The target is the Mor transcription activator family protein from the Burkholderia cepacia complex.

Target sequence: MNLKEVEYLLPRSALTLIAVVGLPATTQLVTKMAGVVFPIPKRKHRAGEARYEELAECVGVEAADSLCYHFGGEILEIPICKAALRELRDREIRSDFDSITKEFSARHAWSKLAIKYHLTSRQIRRILDEPVKLEKEASQLPLI

Starting nanobody, numbered sequentially along its chain: EVQLVESGGGLVQAGGSLRLSCVASGIDLEDHTLAWYRQPPGNERDWVATIFSTFTLYADSVKGRFTVSRDNAKNTLYLQMNSLEPEDTATYYCWDFDNKIWGQGTLVTVSS

Co-folded model of the target and the binder:
Amino acid sequence: MNLKEVEYLLPRSALTLIAVVGLPATTQLVTKMAGVVFPIPKRKHRAGEARYEELAECVGVEAADSLCYHFGGEILEIPICKAALRELRDREIRSDFDSITKEFSARHAWSKLAIKYHLTSRQIRRILDEPVKLEKEASQLPLI
Amino acid sequence: EVQLVESGGGLVQAGGSLRLSCVASGIDLEDHTLAWYRQPPGNERDWVATIFSTFTLYADSVKGRFTVSRDNAKNTLYLQMNSLEPEDTATYYCWDFDNKIWGQGTLVTVSS
């Protein structure tokens, strides 16, 4: 998973996490703990607390310490990043479709992808028929 | 080898401005999350600002006075510091979240 590729779809809360713990640690949080609500320990010297140890197991001690520094005493909700994760999944589906159809029919690919991604064949076909939301298309939409 | 080298520190009067530079070698900054930290004399290292792609975030104490930016062609991270105050006196470090490396630091002294 590469959140950099879908940066333009990330919520501000995810961009804030990247700013304080970096992209690799934020990717782990979003992948493993999306939607989890944490009461963050006030200081890193609260080592041994279950919530601190859970964070450290997920993102490592350095990132856990940074979360305590920036959000200590606060309740942190890990962003779900629904739009960004959907786009990454859809890109993977399109890539898999191209690979499968080198040797098999489109109908076979729809069925195989529906099973792999736990979607209906109709949802797979919709994803394959939708225009790709590219980074350059988003960057060409001026705010002025 | 990945290396970060800060420069641009020095002595400046209160109200003055400085621009710090952090030149990276061995990496392409475009893909990395980079930050400025500062360590006041006798104190802990404090976060100042972070840049990730075009997204920036600032500590409340420097918001509106400091600007972080990068020049990918020069592989350089910048910190523009305006309206400097004596409490901004510190050694300033750049940090690469992706490689977990620090620069060596550049000293900024703000006199009243």

Every structure and outcome here comes from a computed prediction of the interface, and none is measured.

Q: Should I expect F55W+D98T to leave binding to the target intact, or change it?

A: The prediction is a change much for the worse. In the starting binder, Phe55 rests on target Leu15, while Asp98 has no steady partner. The mutant has no reliable pose. Tryptophan may be too bulky here, but either edit could be responsible.

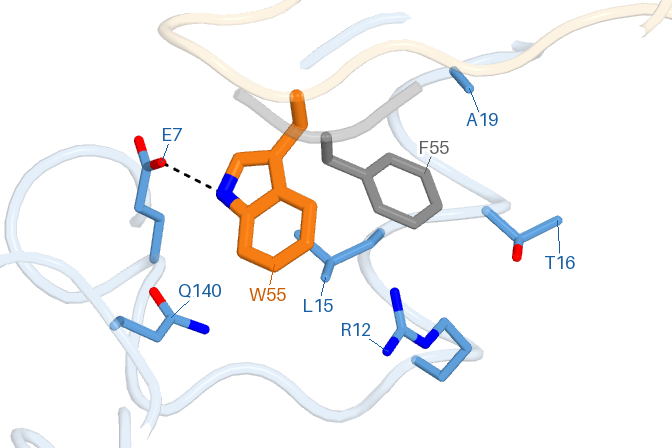
F55W is shown near target Arg12, Leu15 and Ala19, with the old side chain gray, the new one orange and target residues blue. Here and below, any dashes link polar atoms that lie close in one sampled model; the discussion ignores those that don't recur across predictions.

Q: What verdict would you give F52P?

A: Unfavorable; predicted binding falls sharply. Binder Phe52, in CDR2, lies against target Lys4, Glu7, Leu15, Ile18 and Leu23. With proline, the binder cannot be placed confidently, probably because this partly hydrophobic patch loses its aromatic cover.

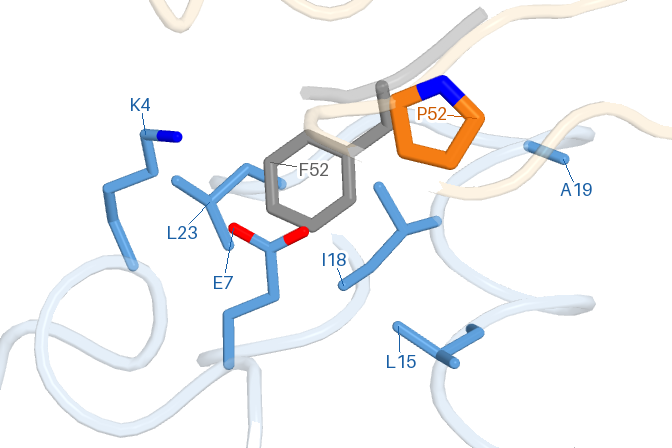
F52P is laid onto the earlier pose, beside target Leu15, Ile18 and Leu23.

Q: Can D31H+F55L be regarded as beneficial for engaging the target?

A: Yes, it is predicted to help, and it becomes the running best. Binder residue 31 only grazes target Lys4 before and after, while Leu55 gives up target Leu15 and just brushes Ala19.

The pose shifts. Binder Thr33 gains a hydrogen bond to the backbone of target Ile18, and binder Trp47 meets target Tyr69. Binder Asp46 takes over from Glu44 in a salt bridge with target Arg43, and hydrogen bonds to target Tyr69 and Ala19 are lost. This mutant alone cannot divide the credit between its edits.

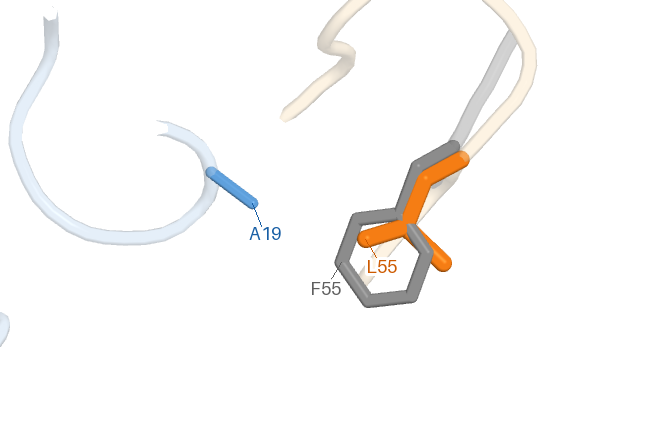
F55L is shown near target Ala19, with the old binder laid onto the new pose.

Q: What's the binding verdict on S53N?

A: Unfavorable: much weaker predicted binding. Binder Ser53 has no steady target contact in the running best, and the mutant has no dependable pose, so contacts do not explain the loss.

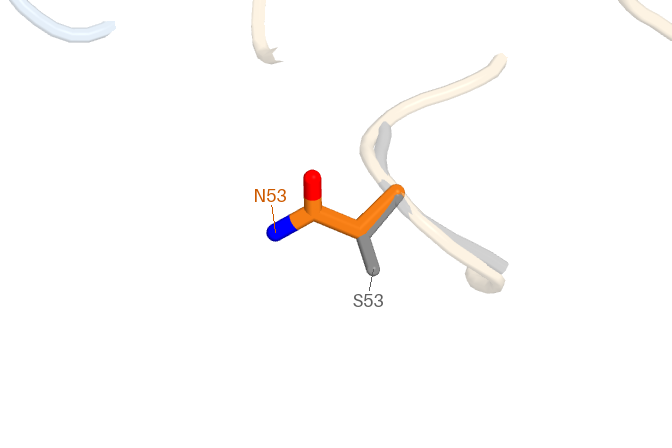
S53N is laid onto the earlier pose, with no target residue close enough to draw.

Q: Any binding benefit from F97W?

A: Yes, a predicted benefit, and the edit is carried forward. Binder Phe97, in CDR3, touches target Val21, Glu62 and Ser66. Tryptophan keeps these and adds Val20, Gly22 and Ala63, suggesting that its larger ring better spans the two helical stretches.

Binder Lys100 also gains a salt bridge with target Glu62, which loses a hydrogen bond from binder Trp102. Binder Leu57 moves from target His70 to Ala19, and the salt bridge to target Arg43 disappears.

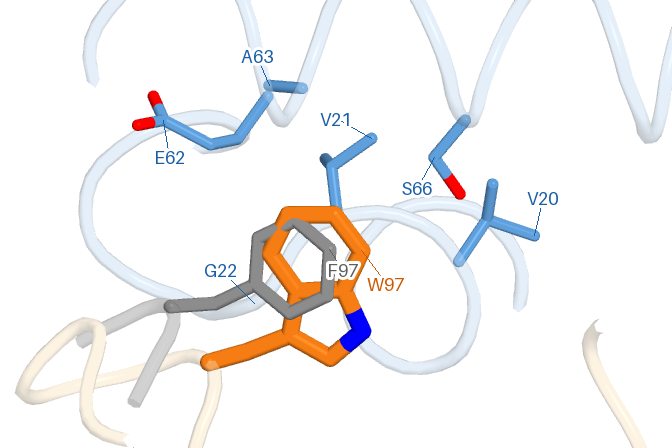
F97W is shown among target Val20, Val21, Gly22, Glu62, Ala63 and Ser66.

Q: Should I expect H31Y+W97L to boost binding?

A: No, expect a steep decline. Binder His31 now leans on target Lys4, and binder Trp97 covers the patch around target Val21. No convincing pose emerges for the mutant. Leucine plausibly covers too little of that patch, though the tyrosine may also contribute.

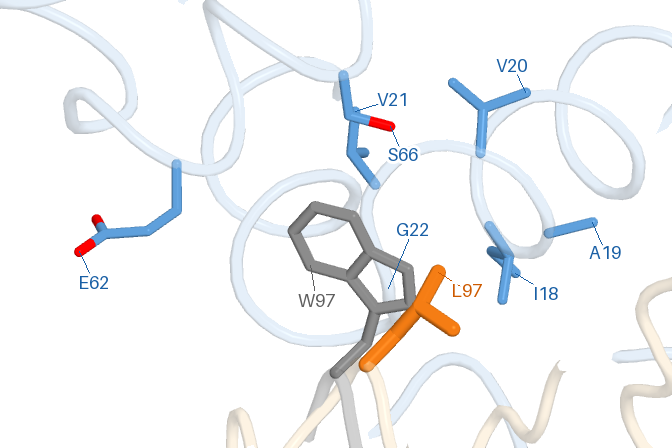
W97L is shown near target Val20, Val21, Glu62 and Ser66.

Q: Should I expect T50W+L55R+K100H to leave binding intact, or change it?

A: Expect a large change for the worse. In a different pose, binder residue 50 still touches target Ala19, while residue 55 trades packing against target Leu15 for a hydrogen bond to the Leu10 backbone. Binder residue 100 loses its salt bridge with target Glu62, consistent with histidine being mostly uncharged. No single edit can be blamed.

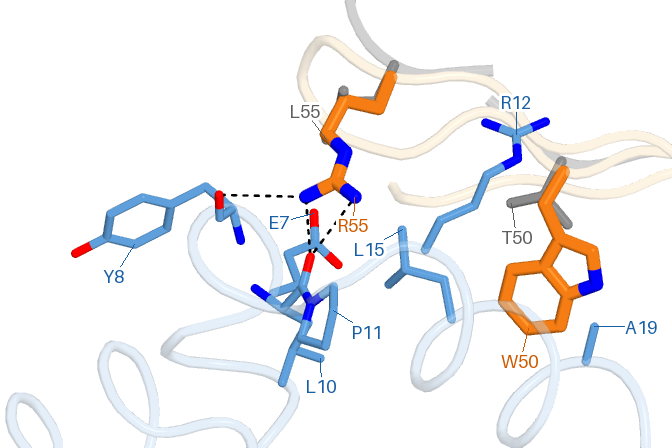
L55R and T50W are shown near target Leu10, Leu15 and Ala19, with the old binder laid onto the new pose.

Q: What verdict would you give F52V+L57F?

A: Unfavorable; computed binding drops steeply. Binder Phe52 lies against target Glu7, Ile18 and Ala19, the last shared with binder Leu57. The mutant's placement is uncertain. Valine may fall short of the helix, or the new phenylalanine may crowd it.

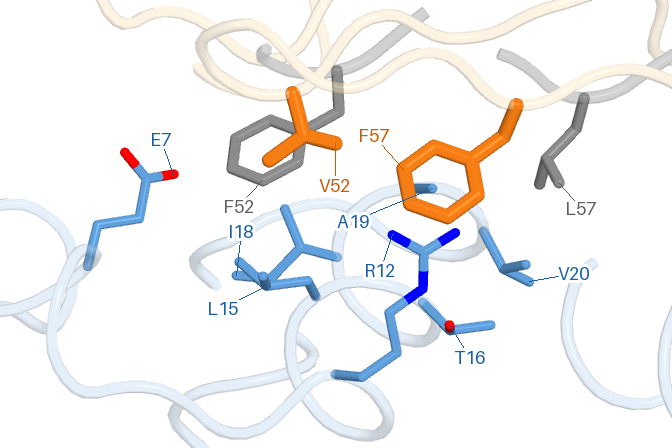
F52V and L57F are shown near target Glu7, Ile18 and Ala19.

Q: Can H31D be regarded as beneficial?

A: No, it is predicted to be detrimental. Restoring the binder's original aspartate keeps the contact with target Lys4 and even adds a salt bridge to it, so the contacts do not explain the decline. Possibly the charge pair does not repay the cost of shedding water. His31 stays.

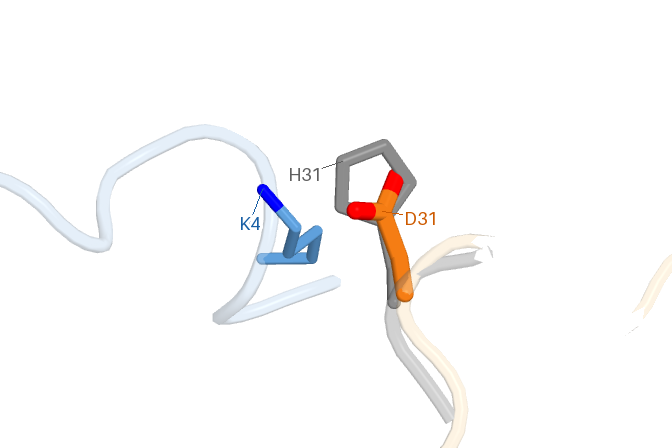
H31D is shown beside target Lys4.

Q: What's the binding verdict on F52M?

A: Unfavorable: far weaker modelled binding. Binder Phe52 sits on target Glu7, Ile18 and Ala19, whereas methionine yields no trustworthy pose. Methionine is hydrophobic but flexible, which suggests that this site needs a flat, rigid ring.

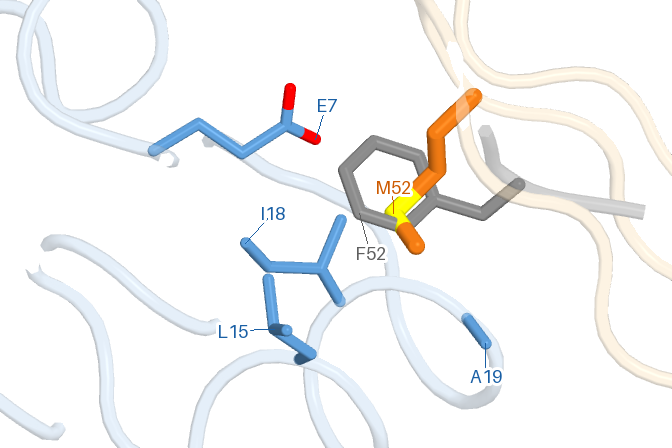
F52M is shown near target Glu7, Leu15, Ile18 and Ala19.

Q: Any binding benefit from T33I+F52W+L55I?

A: None. It is a large predicted liability, with no reliable pose. Binder Thr33, in CDR1, hydrogen-bonds to the backbone of target Ile18, and isoleucine lacks its hydroxyl. The other edits alter side chains facing target Ile18 and Leu15, so the cause remains open.

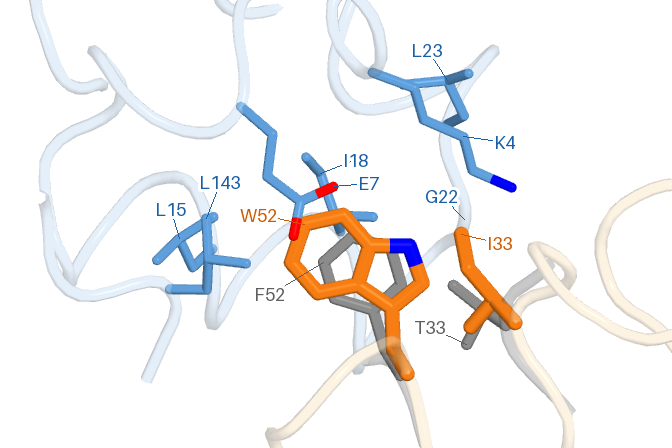
F52W and T33I are shown near target Leu15, Ile18 and Gly22.

Q: Should I expect F52L+L57Q+D98E to boost binding?

A: No, expect a marked decline. Binder Phe52 and Leu57 both touch target Ala19, while binder Asp98 skims target Gly22, Leu23 and Pro24. The mutant cannot be placed with confidence. Losing the ring at 52 is a likely cause, although polar glutamine may also suit the alanine poorly.

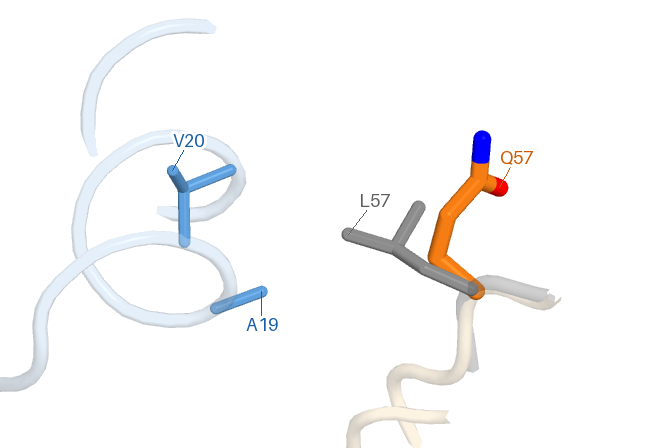
L57Q is laid onto the earlier pose, beside target Ala19 and Val20.

Q: Should I expect W97E to leave binding intact, or change it?

A: Expect it to become far worse. Binder Trp97 spans target Val20 to Gly22 along with Glu62, Ala63 and Ser66, and glutamate gives no credible pose. It probably both uncovers the valines and brings a repelling negative charge toward Glu62.

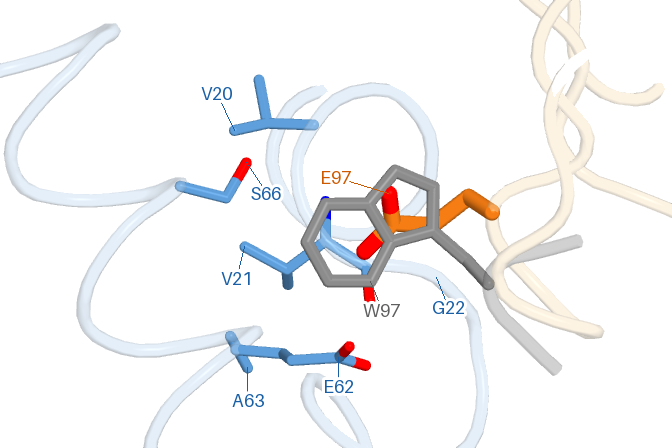
W97E is shown near target Val20, Val21 and Glu62.

Q: What verdict would you give T33L+L55I+K100R?

A: Unfavorable; predicted binding falls a long way, and the pose is unresolved. In the running best, these binder positions meet the target's Ile18 backbone, Leu15 and Glu62, respectively. Arginine keeps the positive charge, so the lost hydroxyl at 33 or isoleucine's branching at 55 may matter more, but neither is tested alone.

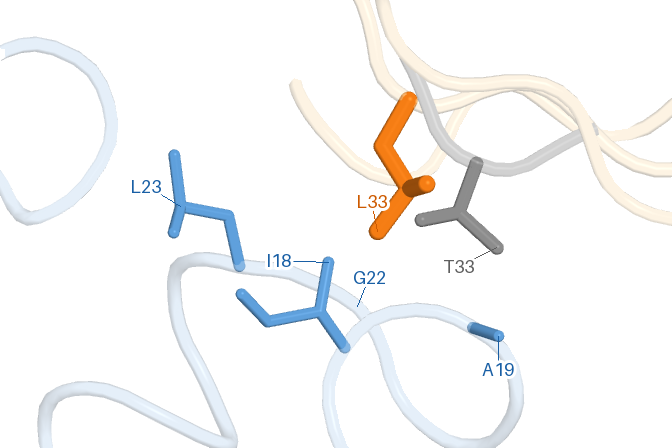
T33L is shown near target Ile18, Ala19, Gly22 and Leu23.

Q: Can F52W+S53N+L55F be regarded as beneficial?

A: Yes, it is predicted to be beneficial, and it becomes the running best. Binder Trp52 keeps target Glu7 and Ile18, leaves Ala19, and reaches Leu3, Lys4, Leu10, Leu15 and Leu23. Where binder Ser53 only grazes target Glu7, Asn53 hydrogen-bonds to it and to the target's Lys4 backbone. The binder's restored Phe55 keeps target Leu15, adds Arg12 and Ala19, and bonds to Glu7 through its own backbone.

Binder Thr54 also gains a hydrogen bond to target Glu7, and binder Thr50 regains one to the backbone of target Ala19. Binder Thr33 trades its bond to target Ile18 for packing. Since S53N alone and F52W in other company both fare badly, the edits probably depend on one another.

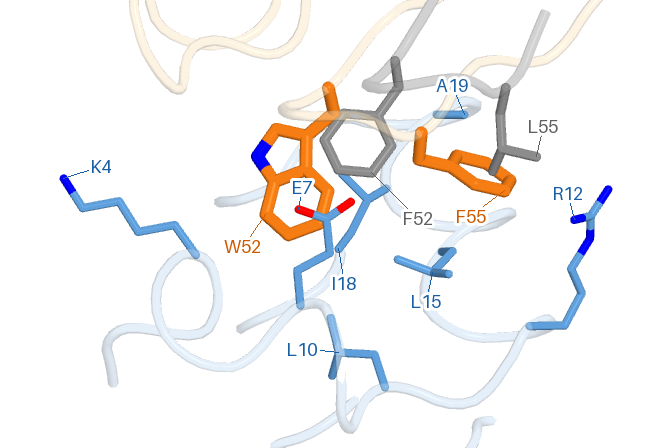
F52W and L55F are shown near target Lys4, Glu7, Arg12, Leu15 and Ile18.

Q: Which design comes out best overall?

A: The one carrying D31H+F52W+S53N+F97W. It is predicted to bind far better than the start, with moderate confidence in the modelled interface.

Final sequence: EVQLVESGGGLVQAGGSLRLSCVASGIDLEHHTLAWYRQPPGNERDWVATIWNTFTLYADSVKGRFTVSRDNAKNTLYLQMNSLEPEDTATYYCWDWDNKIWGQGTLVTVSS

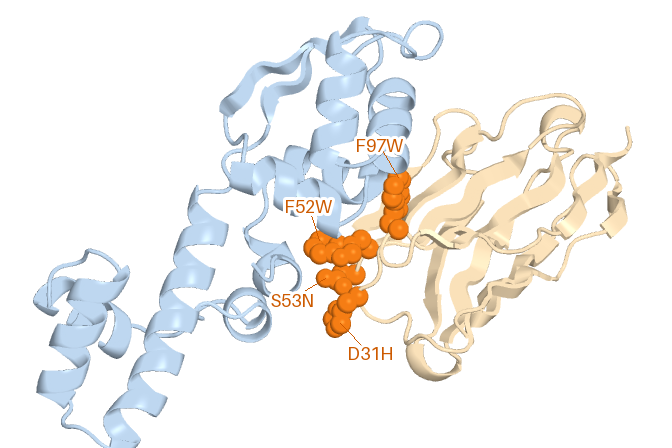
The final complex is shown with the target pale blue, the binder pale orange and the side chains that differ from the start as orange spheres.

Q: What does this target want from a binder?

A: The predictions favor large aromatic side chains at two binder positions: Trp52 against target Leu15, Ile18 and their neighbors, and Trp97 across target Val20, Val21 and the helix bearing Glu62. Alongside Trp52, they favor Phe55 and hydrogen bonds from Asn53 and Thr54 to target Glu7. Histidine is preferred to aspartate at binder position 31. The best model also keeps binder Thr33 and Thr50 beside target Ile18 and Ala19, binder Trp47 on target Tyr69 and His70, and positive Lys100 opposite target Glu62.

The predictions disfavor nonaromatic side chains at 52 and a negative charge at 97. Leucine at 97 and hydrophobic replacements for Thr33 also look risky, though they appear only in combined edits.